Q: The target is a DUF427 family protein from Halomonas: MKKPTSKRLPMANYTTPRINLHPHTRRVQIYHRDTLLADTSDVIELREKDYPQRQYLPRSDVDMSKPTTSTAVTHCPDKGDSTYYSLPDLLDIAWSYDHPIDEMSAIAGRLAFDSNKMTELVE

The starting design is a 69-residue minibinder: RKYKSRFNVDSSVKNLSPELREKFVEKLKERLKDVDKVYVDEDGNVYTDKAGDEAALLDLIREVLKEIQ

This is the structural model for those sequences.
Amino acid sequence: MKKPTSKRLPMANYTTPRINLHPHTRRVQIYHRDTLLADTSDVIELREKDYPQRQYLPRSDVDMSKPTTSTAVTHCPDKGDSTYYSLPDLLDIAWSYDHPIDEMSAIAGRLAFDSNKMTELVE
Amino acid sequence: RKYKSRFNVDSSVKNLSPELREKFVEKLKERLKDVDKVYVDEDGNVYTDKAGDEAALLDLIREVLKEIQ
Repeated sequence: MKKPTSKRLPMANYTTPRINLHPHTRRVQIYHRDTLLADTSDVIELREKDYPQRQYLPRSDVDMSKPTTSTAVTHCPDKGDSTYYSLPDLLDIAWSYDHPIDEMSAIAGRLAFDSNKMTELVE
Repeated sequence: RKYKSRFNVDSSVKNLSPELREKFVEKLKERLKDVDKVYVDEDGNVYTDKAGDEAALLDLIREVLKEIQ
């Protein structure tokens, strides 16, 4: 298998003491009611002990015309600073780490969605 | 030593009265597990020594804000 010649190597199964990143190709779809917001088979599943698994989707596979940036921001020492996104009727339904720590570089710019607020289908 | 996690929710935390801010800190510490410290600065940033899923922790902070008011 040929690896890219870019400055960044493909990153798989990154771990910190608390977090594991697992790339997968199962299809993930995100809906708000009947509206499809995202559909991809290029997914990174973030596993964090005692918390829900999160599906990090490429920004290019998300309909970015629907969400808007929220005012909320957070910092996690094991991931970095996150930006949050909202829909007109739902606050903070998604987030992204656009400049994560090096260990989390595989999820840089990807969006994850709150599965309690959105319909998340994973195949 | 610095707090590990920071949450800038919105102006509602900044606008808490000193009494409500104390209630907020006490209640948040009760709801968080394995937490020694919770602090709120002048700008309304919430700090904790708990690391975890930021969206889940943000939701918990919002629940506590609702409960104390």

Where do they meet?

A: Every structure and binding outcome here is computed, not measured. The binder's first strand pairs with the target strand bearing Val73 and His75. Its third helix and the preceding loop lie against target Tyr51, Tyr84 and Trp95, amid several charged residues.

Q: Binder Ala55, in the third helix, rests against target Trp95. What comes of changing alanine 55 to leucine?

A: The replacement is predicted to be neutral, so alanine stays. Leucine touches target Trp95 and reaches Asp114, but the extra contact brings no evident advantage.

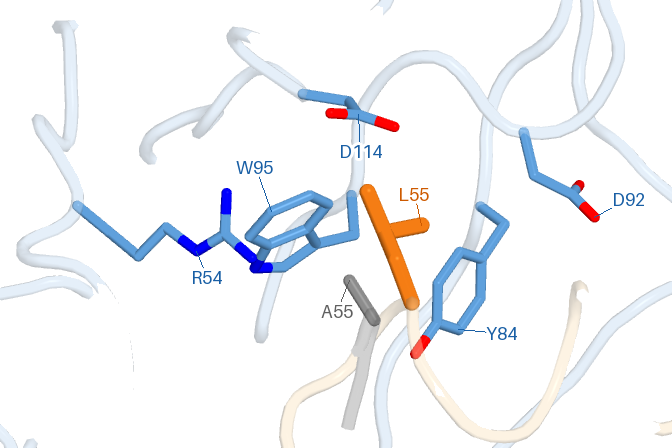
Alanine 55 to leucine, with the old side chain gray, the new one orange, and target residues, including Tyr84, Trp95 and Asp114, blue. Throughout, dashed lines are the polar contacts of just the one model drawn; the description keeps to bonds found in a majority of the models.

Q: In a binder loop, Asp10 only grazes target Thr71. How does aspartate 10 to asparagine fare?

A: Predicted affinity falls, and the candidate is dropped. Asparagine hydrogen-bonds to Thr71, but binder Asn8 and Arg62 lose their packing against target Val73 and Leu91, respectively. Those losses may outweigh the new bond.

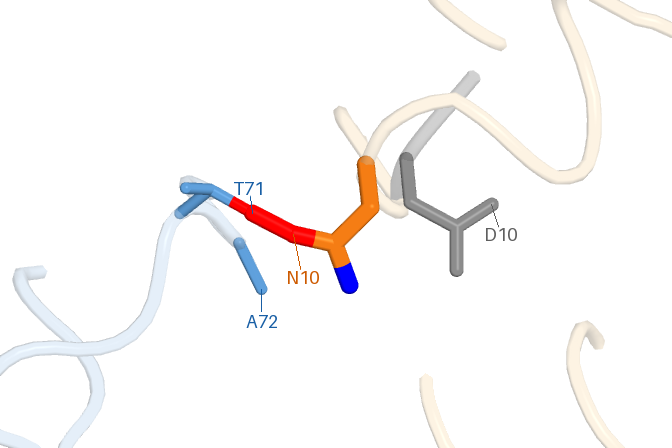
Aspartate 10 to asparagine, beside target Thr71 and Ala72.

Q: Phe7, on the binder's first strand, lies against target Thr74. What about phenylalanine 7 to glutamine?

A: The modelled interface deteriorates sharply, so phenylalanine remains. The candidate cannot be placed reliably on the target. The ring probably supplies nonpolar packing that steadies the paired strands, which a flexible, polar amide would do poorly.

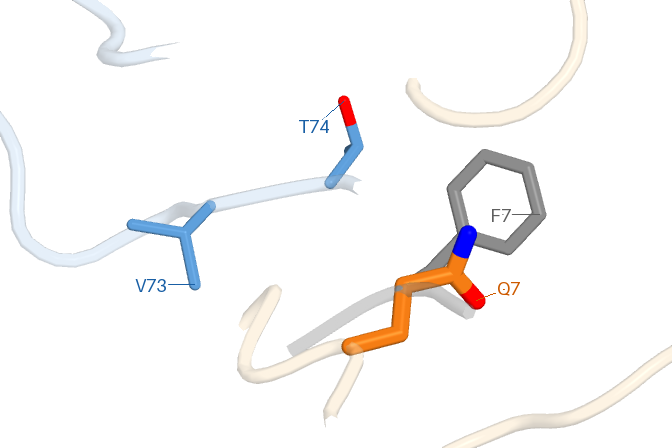
Phenylalanine 7 to glutamine, overlaid on the earlier design's pose, with target Val73 and Thr74.

Q: In the third helix, binder Leu58 contacts target Tyr84. What does leucine 58 to aspartate do?

A: It is predicted to weaken binding greatly and is discarded. No dependable bound arrangement emerges. A likely cause is the cost of burying a charge where a hydrophobic side chain fits.

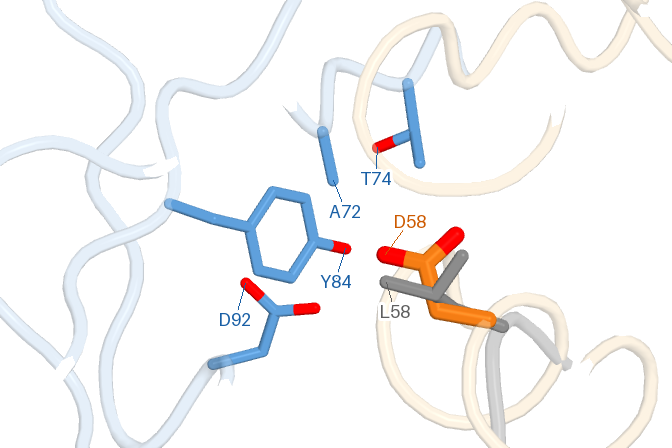
Leucine 58 to aspartate, superimposed on the earlier design's pose, near target Ala72, Thr74, Tyr84 and Asp92.

Q: Back at binder Ala55, next to target Trp95, what about alanine 55 to phenylalanine?

A: Predicted affinity is about the same, and the starting design stands. The ring contacts both target Tyr84 and Trp95, while other contacts shift: binder Leu58 gains target Ala72, for example, and binder Ala56 loses target Tyr51. The gains and losses may cancel.

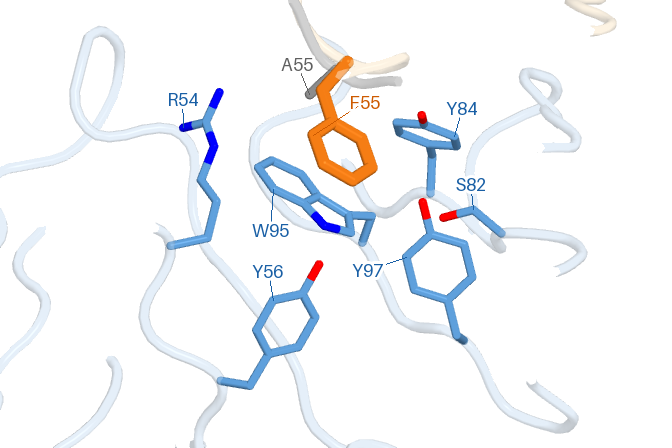
Alanine 55 to phenylalanine, among target residues including Tyr84, Trp95 and Tyr97.

Q: Binder Arg62, in the third helix, leans on target Leu91 and forms a salt bridge with Asp92. What follows from arginine 62 to glutamine?

A: This candidate is predicted to bind far worse and is set aside. Its position on the target is uncertain. Glutamine is shorter and uncharged, so losing the salt bridge is a plausible cause.

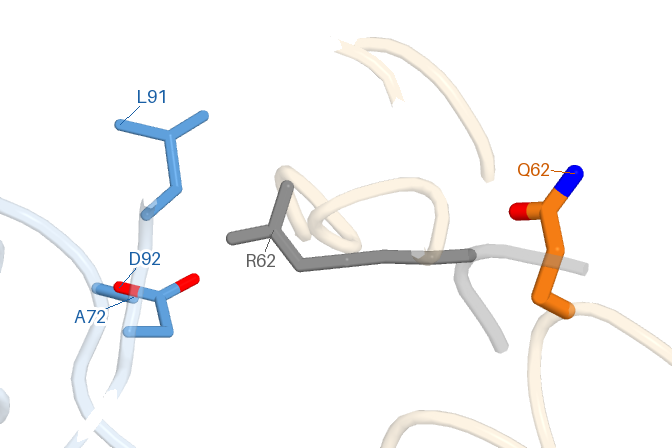
Arginine 62 to glutamine, near target Ala72, Leu91 and Asp92.

Q: On the first strand, binder Arg6 lies against target His75, pairs with its backbone and forms a salt bridge with Asp81. How about arginine 6 to lysine?

A: That is predicted to be deleterious, so arginine stays. The backbone bond survives, but the packing and salt bridge go, as does a backbone hydrogen bond from binder Asp53 to target Glu48. Arginine's reach and flat guanidinium group seem to matter beyond its charge.

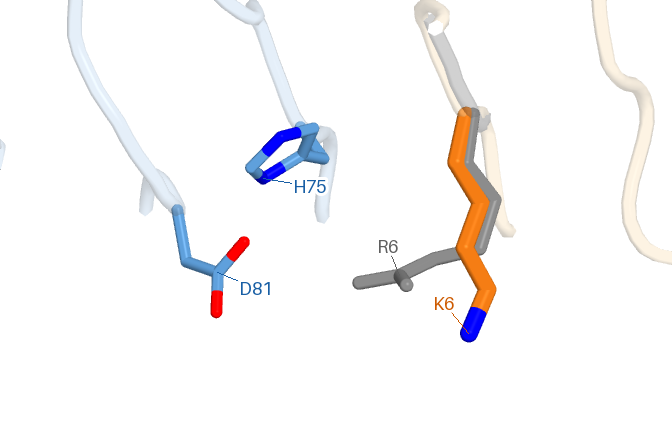
Arginine 6 to lysine, with target His75 and Asp81.

Q: Binder Ala55 offers target Trp95 a methyl group. What happens with alanine 55 to glycine?

A: The modelled interface is about as good as before, and alanine is retained. Glycine only brushes target Tyr84, Trp95 and Asp114, while nearby backbone hydrogen bonds rearrange. With leucine and phenylalanine also neutral, size appears to matter little here.

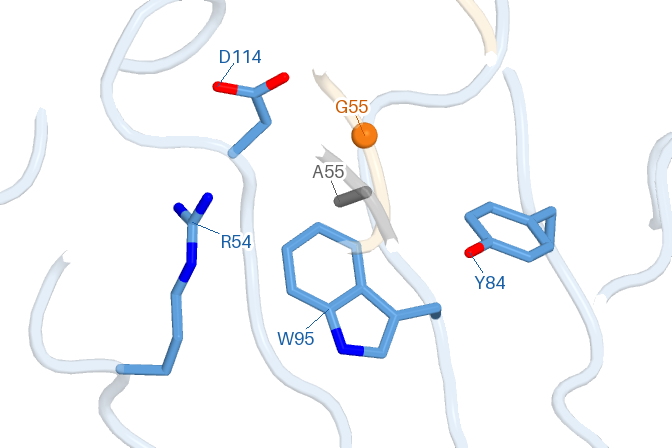
Alanine 55 to glycine, near target Arg54, Tyr84, Trp95 and Asp114.

Q: Binder Gly52, in the loop before the third helix, skims target Arg18, Glu48, Tyr51, Cys76 and Lys79. What of glycine 52 to glutamine?

A: Predicted affinity falls steeply, so glycine is kept. No trustworthy placement is found. There may be no room for a side chain, or the loop may need backbone angles that favor glycine.

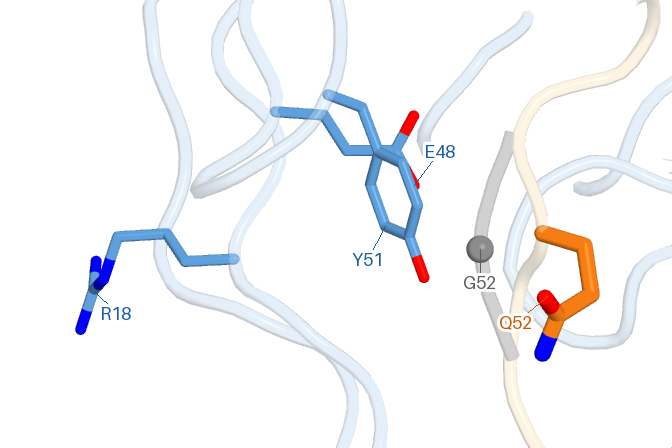
Glycine 52 to glutamine, with target Arg18, Glu48 and Tyr51.

Q: Phe24, in the binder's second helix, has no consistent contact with the target. How does phenylalanine 24 to leucine turn out?

A: The modelled interface improves, making this the best design so far. Leu24 also makes no lasting target contact, but binder Leu58 gains target Thr74 and Asp92, and binder Ala55 gains target Tyr84. Contacts from binder Glu54 to target Tyr97 and binder Ala56 to target Tyr51 disappear. Repacking within the binder may reseat the third helix.

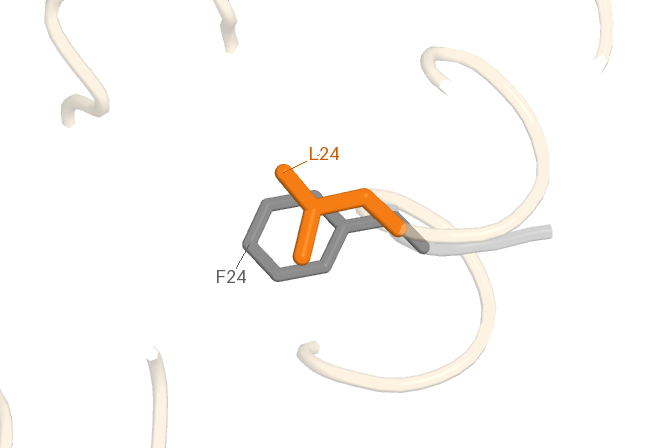
Phenylalanine 24 to leucine, with no target residue near enough to show.

Q: Binder Asn8, on the first strand, touches target Val73 and pairs with its backbone. With Leu24 in place, what does asparagine 8 to tyrosine do?

A: It is predicted to strengthen binding and is carried forward. Tyrosine makes the same contacts, so they do not explain the gain. Its greater preference for strand conformations might help.

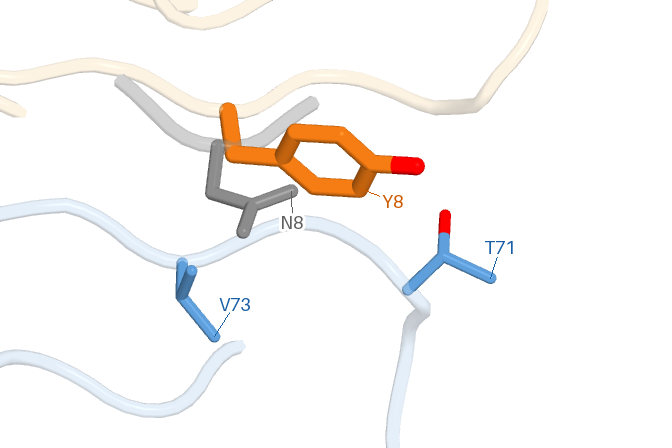
Asparagine 8 to tyrosine, beside target Thr71 and Val73.

Q: The binder's loop residue Asp53 touches target Tyr51, forms a salt bridge with target Arg54 and sits near target Glu48. What about aspartate 53 to asparagine?

A: Predicted affinity rises, and Asn53 joins Leu24 and Tyr8 in the best design so far. It keeps the Tyr51 contact and hydrogen-bonds to Arg54. Relief from repulsion by Glu48 probably outweighs losing the salt bridge, along with nearby backbone hydrogen bonds to target Lys79 and Tyr84.

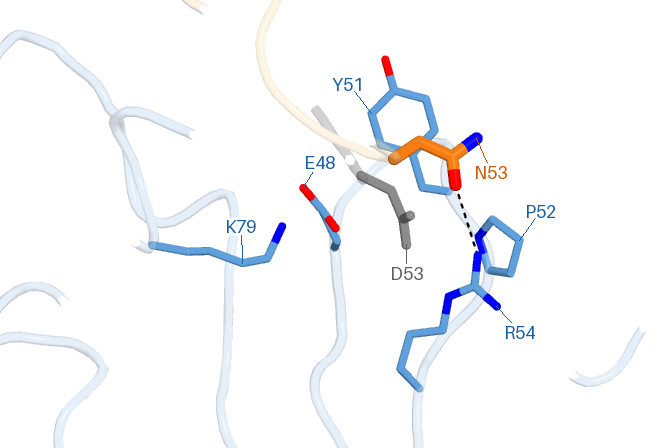
Aspartate 53 to asparagine, among target residues including Glu48, Tyr51 and Arg54.

Q: In the third helix, binder Asp59 forms a salt bridge with target Lys117, close to the target's Asp92 and Asp114. How does aspartate 59 to tryptophan compare?

A: The candidate is predicted to bind about equally well and is not adopted. Tryptophan lies against target Leu91 and Lys117 and hydrogen-bonds to the backbone of Asp92. These contacts and reduced repulsion may just repay the lost salt bridge.

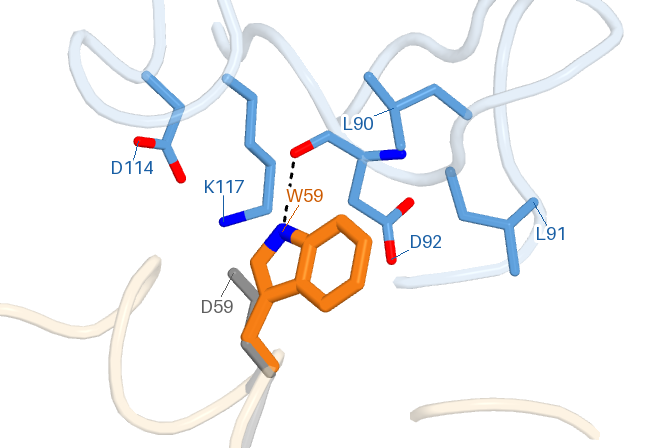
Aspartate 59 to tryptophan, near target Leu91, Asp92, Asp114 and Lys117.

Q: Binder Glu54, in the same helix, contacts target Thr74 and Cys76 and forms a salt bridge with Lys79. What is the effect of glutamate 54 to aspartate?

A: The modelled interface deteriorates, so glutamate stays. Aspartate instead touches target Tyr51 and pairs with target Arg54, near the like charge of Glu48. The shorter side chain apparently cannot reach the original partners.

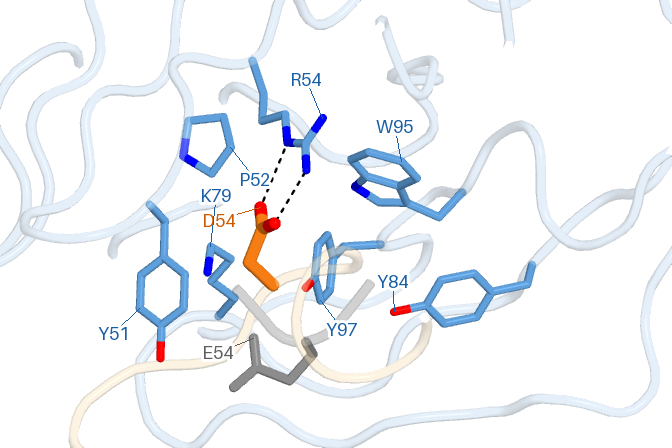
Glutamate 54 to aspartate, among target residues including Tyr51, Arg54 and Lys79.

Q: Binder Leu58 now nestles among target Ala72, Thr74, Tyr84 and Asp92. What about leucine 58 to arginine?

A: The replacement is predicted to be strongly deleterious and is dropped. No convincing complex emerges, despite the possible pairing with Asp92. Taken with the aspartate result, this suggests that the spot favors a nonpolar side chain over either charge.

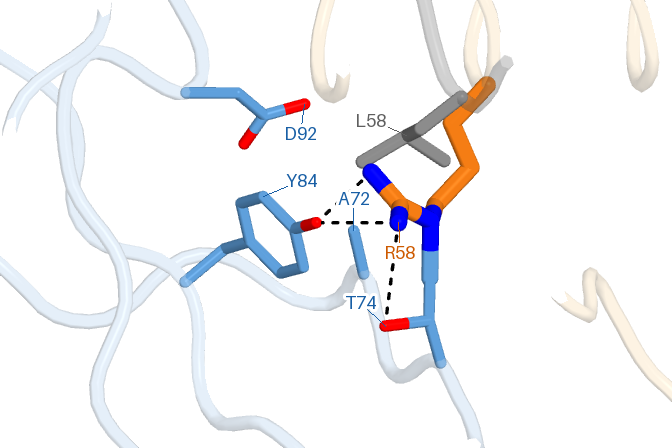
Leucine 58 to arginine, with target Ala72, Thr74, Tyr84 and Asp92.

Q: Lys4, on the binder's first strand, rests on target Pro77. What does lysine 4 to aspartate change?

A: Predicted affinity holds roughly level, and lysine remains. Aspartate makes only glancing contact with target His75 and Pro77, suggesting that neither the packing nor the charge here contributes much.

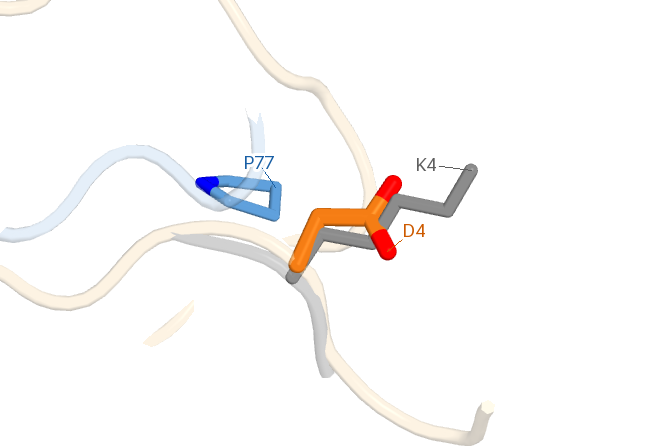
Lysine 4 to aspartate, beside target Pro77.

Q: Which design is best overall?

A: The one combining phenylalanine 24 to leucine, asparagine 8 to tyrosine and aspartate 53 to asparagine, which is predicted to bind far better than the start: RKYKSRFYVDSSVKNLSPELREKLVEKLKERLKDVDKVYVDEDGNVYTDKAGNEAALLDLIREVLKEIQ

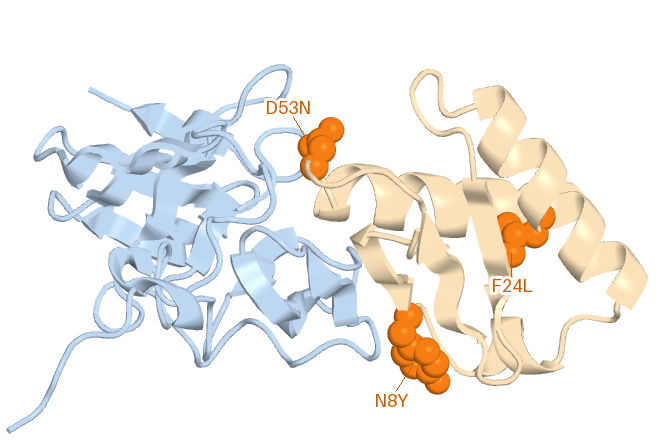
The final complex, with the target pale blue, the binder pale orange and the replaced side chains Tyr8, Leu24 and Asn53 as orange spheres.

Q: What does this target want from a binder?

A: The predictions favor a binder strand paired with target Val73 and His75, carrying arginine at 6 to reach target Asp81, phenylalanine at 7 against target Thr74, and tyrosine at 8. In the binder's loop they favor glycine at 52 and neutral asparagine at 53, near target Glu48 and Arg54. The third helix does best with glutamate at 54 for target Lys79, hydrophobic leucine at 58 against target Tyr84, and arginine at 62 for target Asp92. Away from the interface, leucine is preferred to phenylalanine at 24.

Binder positions 4, 55 and 59 tolerate the replacements tried without benefiting. The predictions argue against a charge at 58, glutamine at 7, 52 or 62, asparagine at 10, and shorter side chains at 6 or 54, even when the charge is preserved.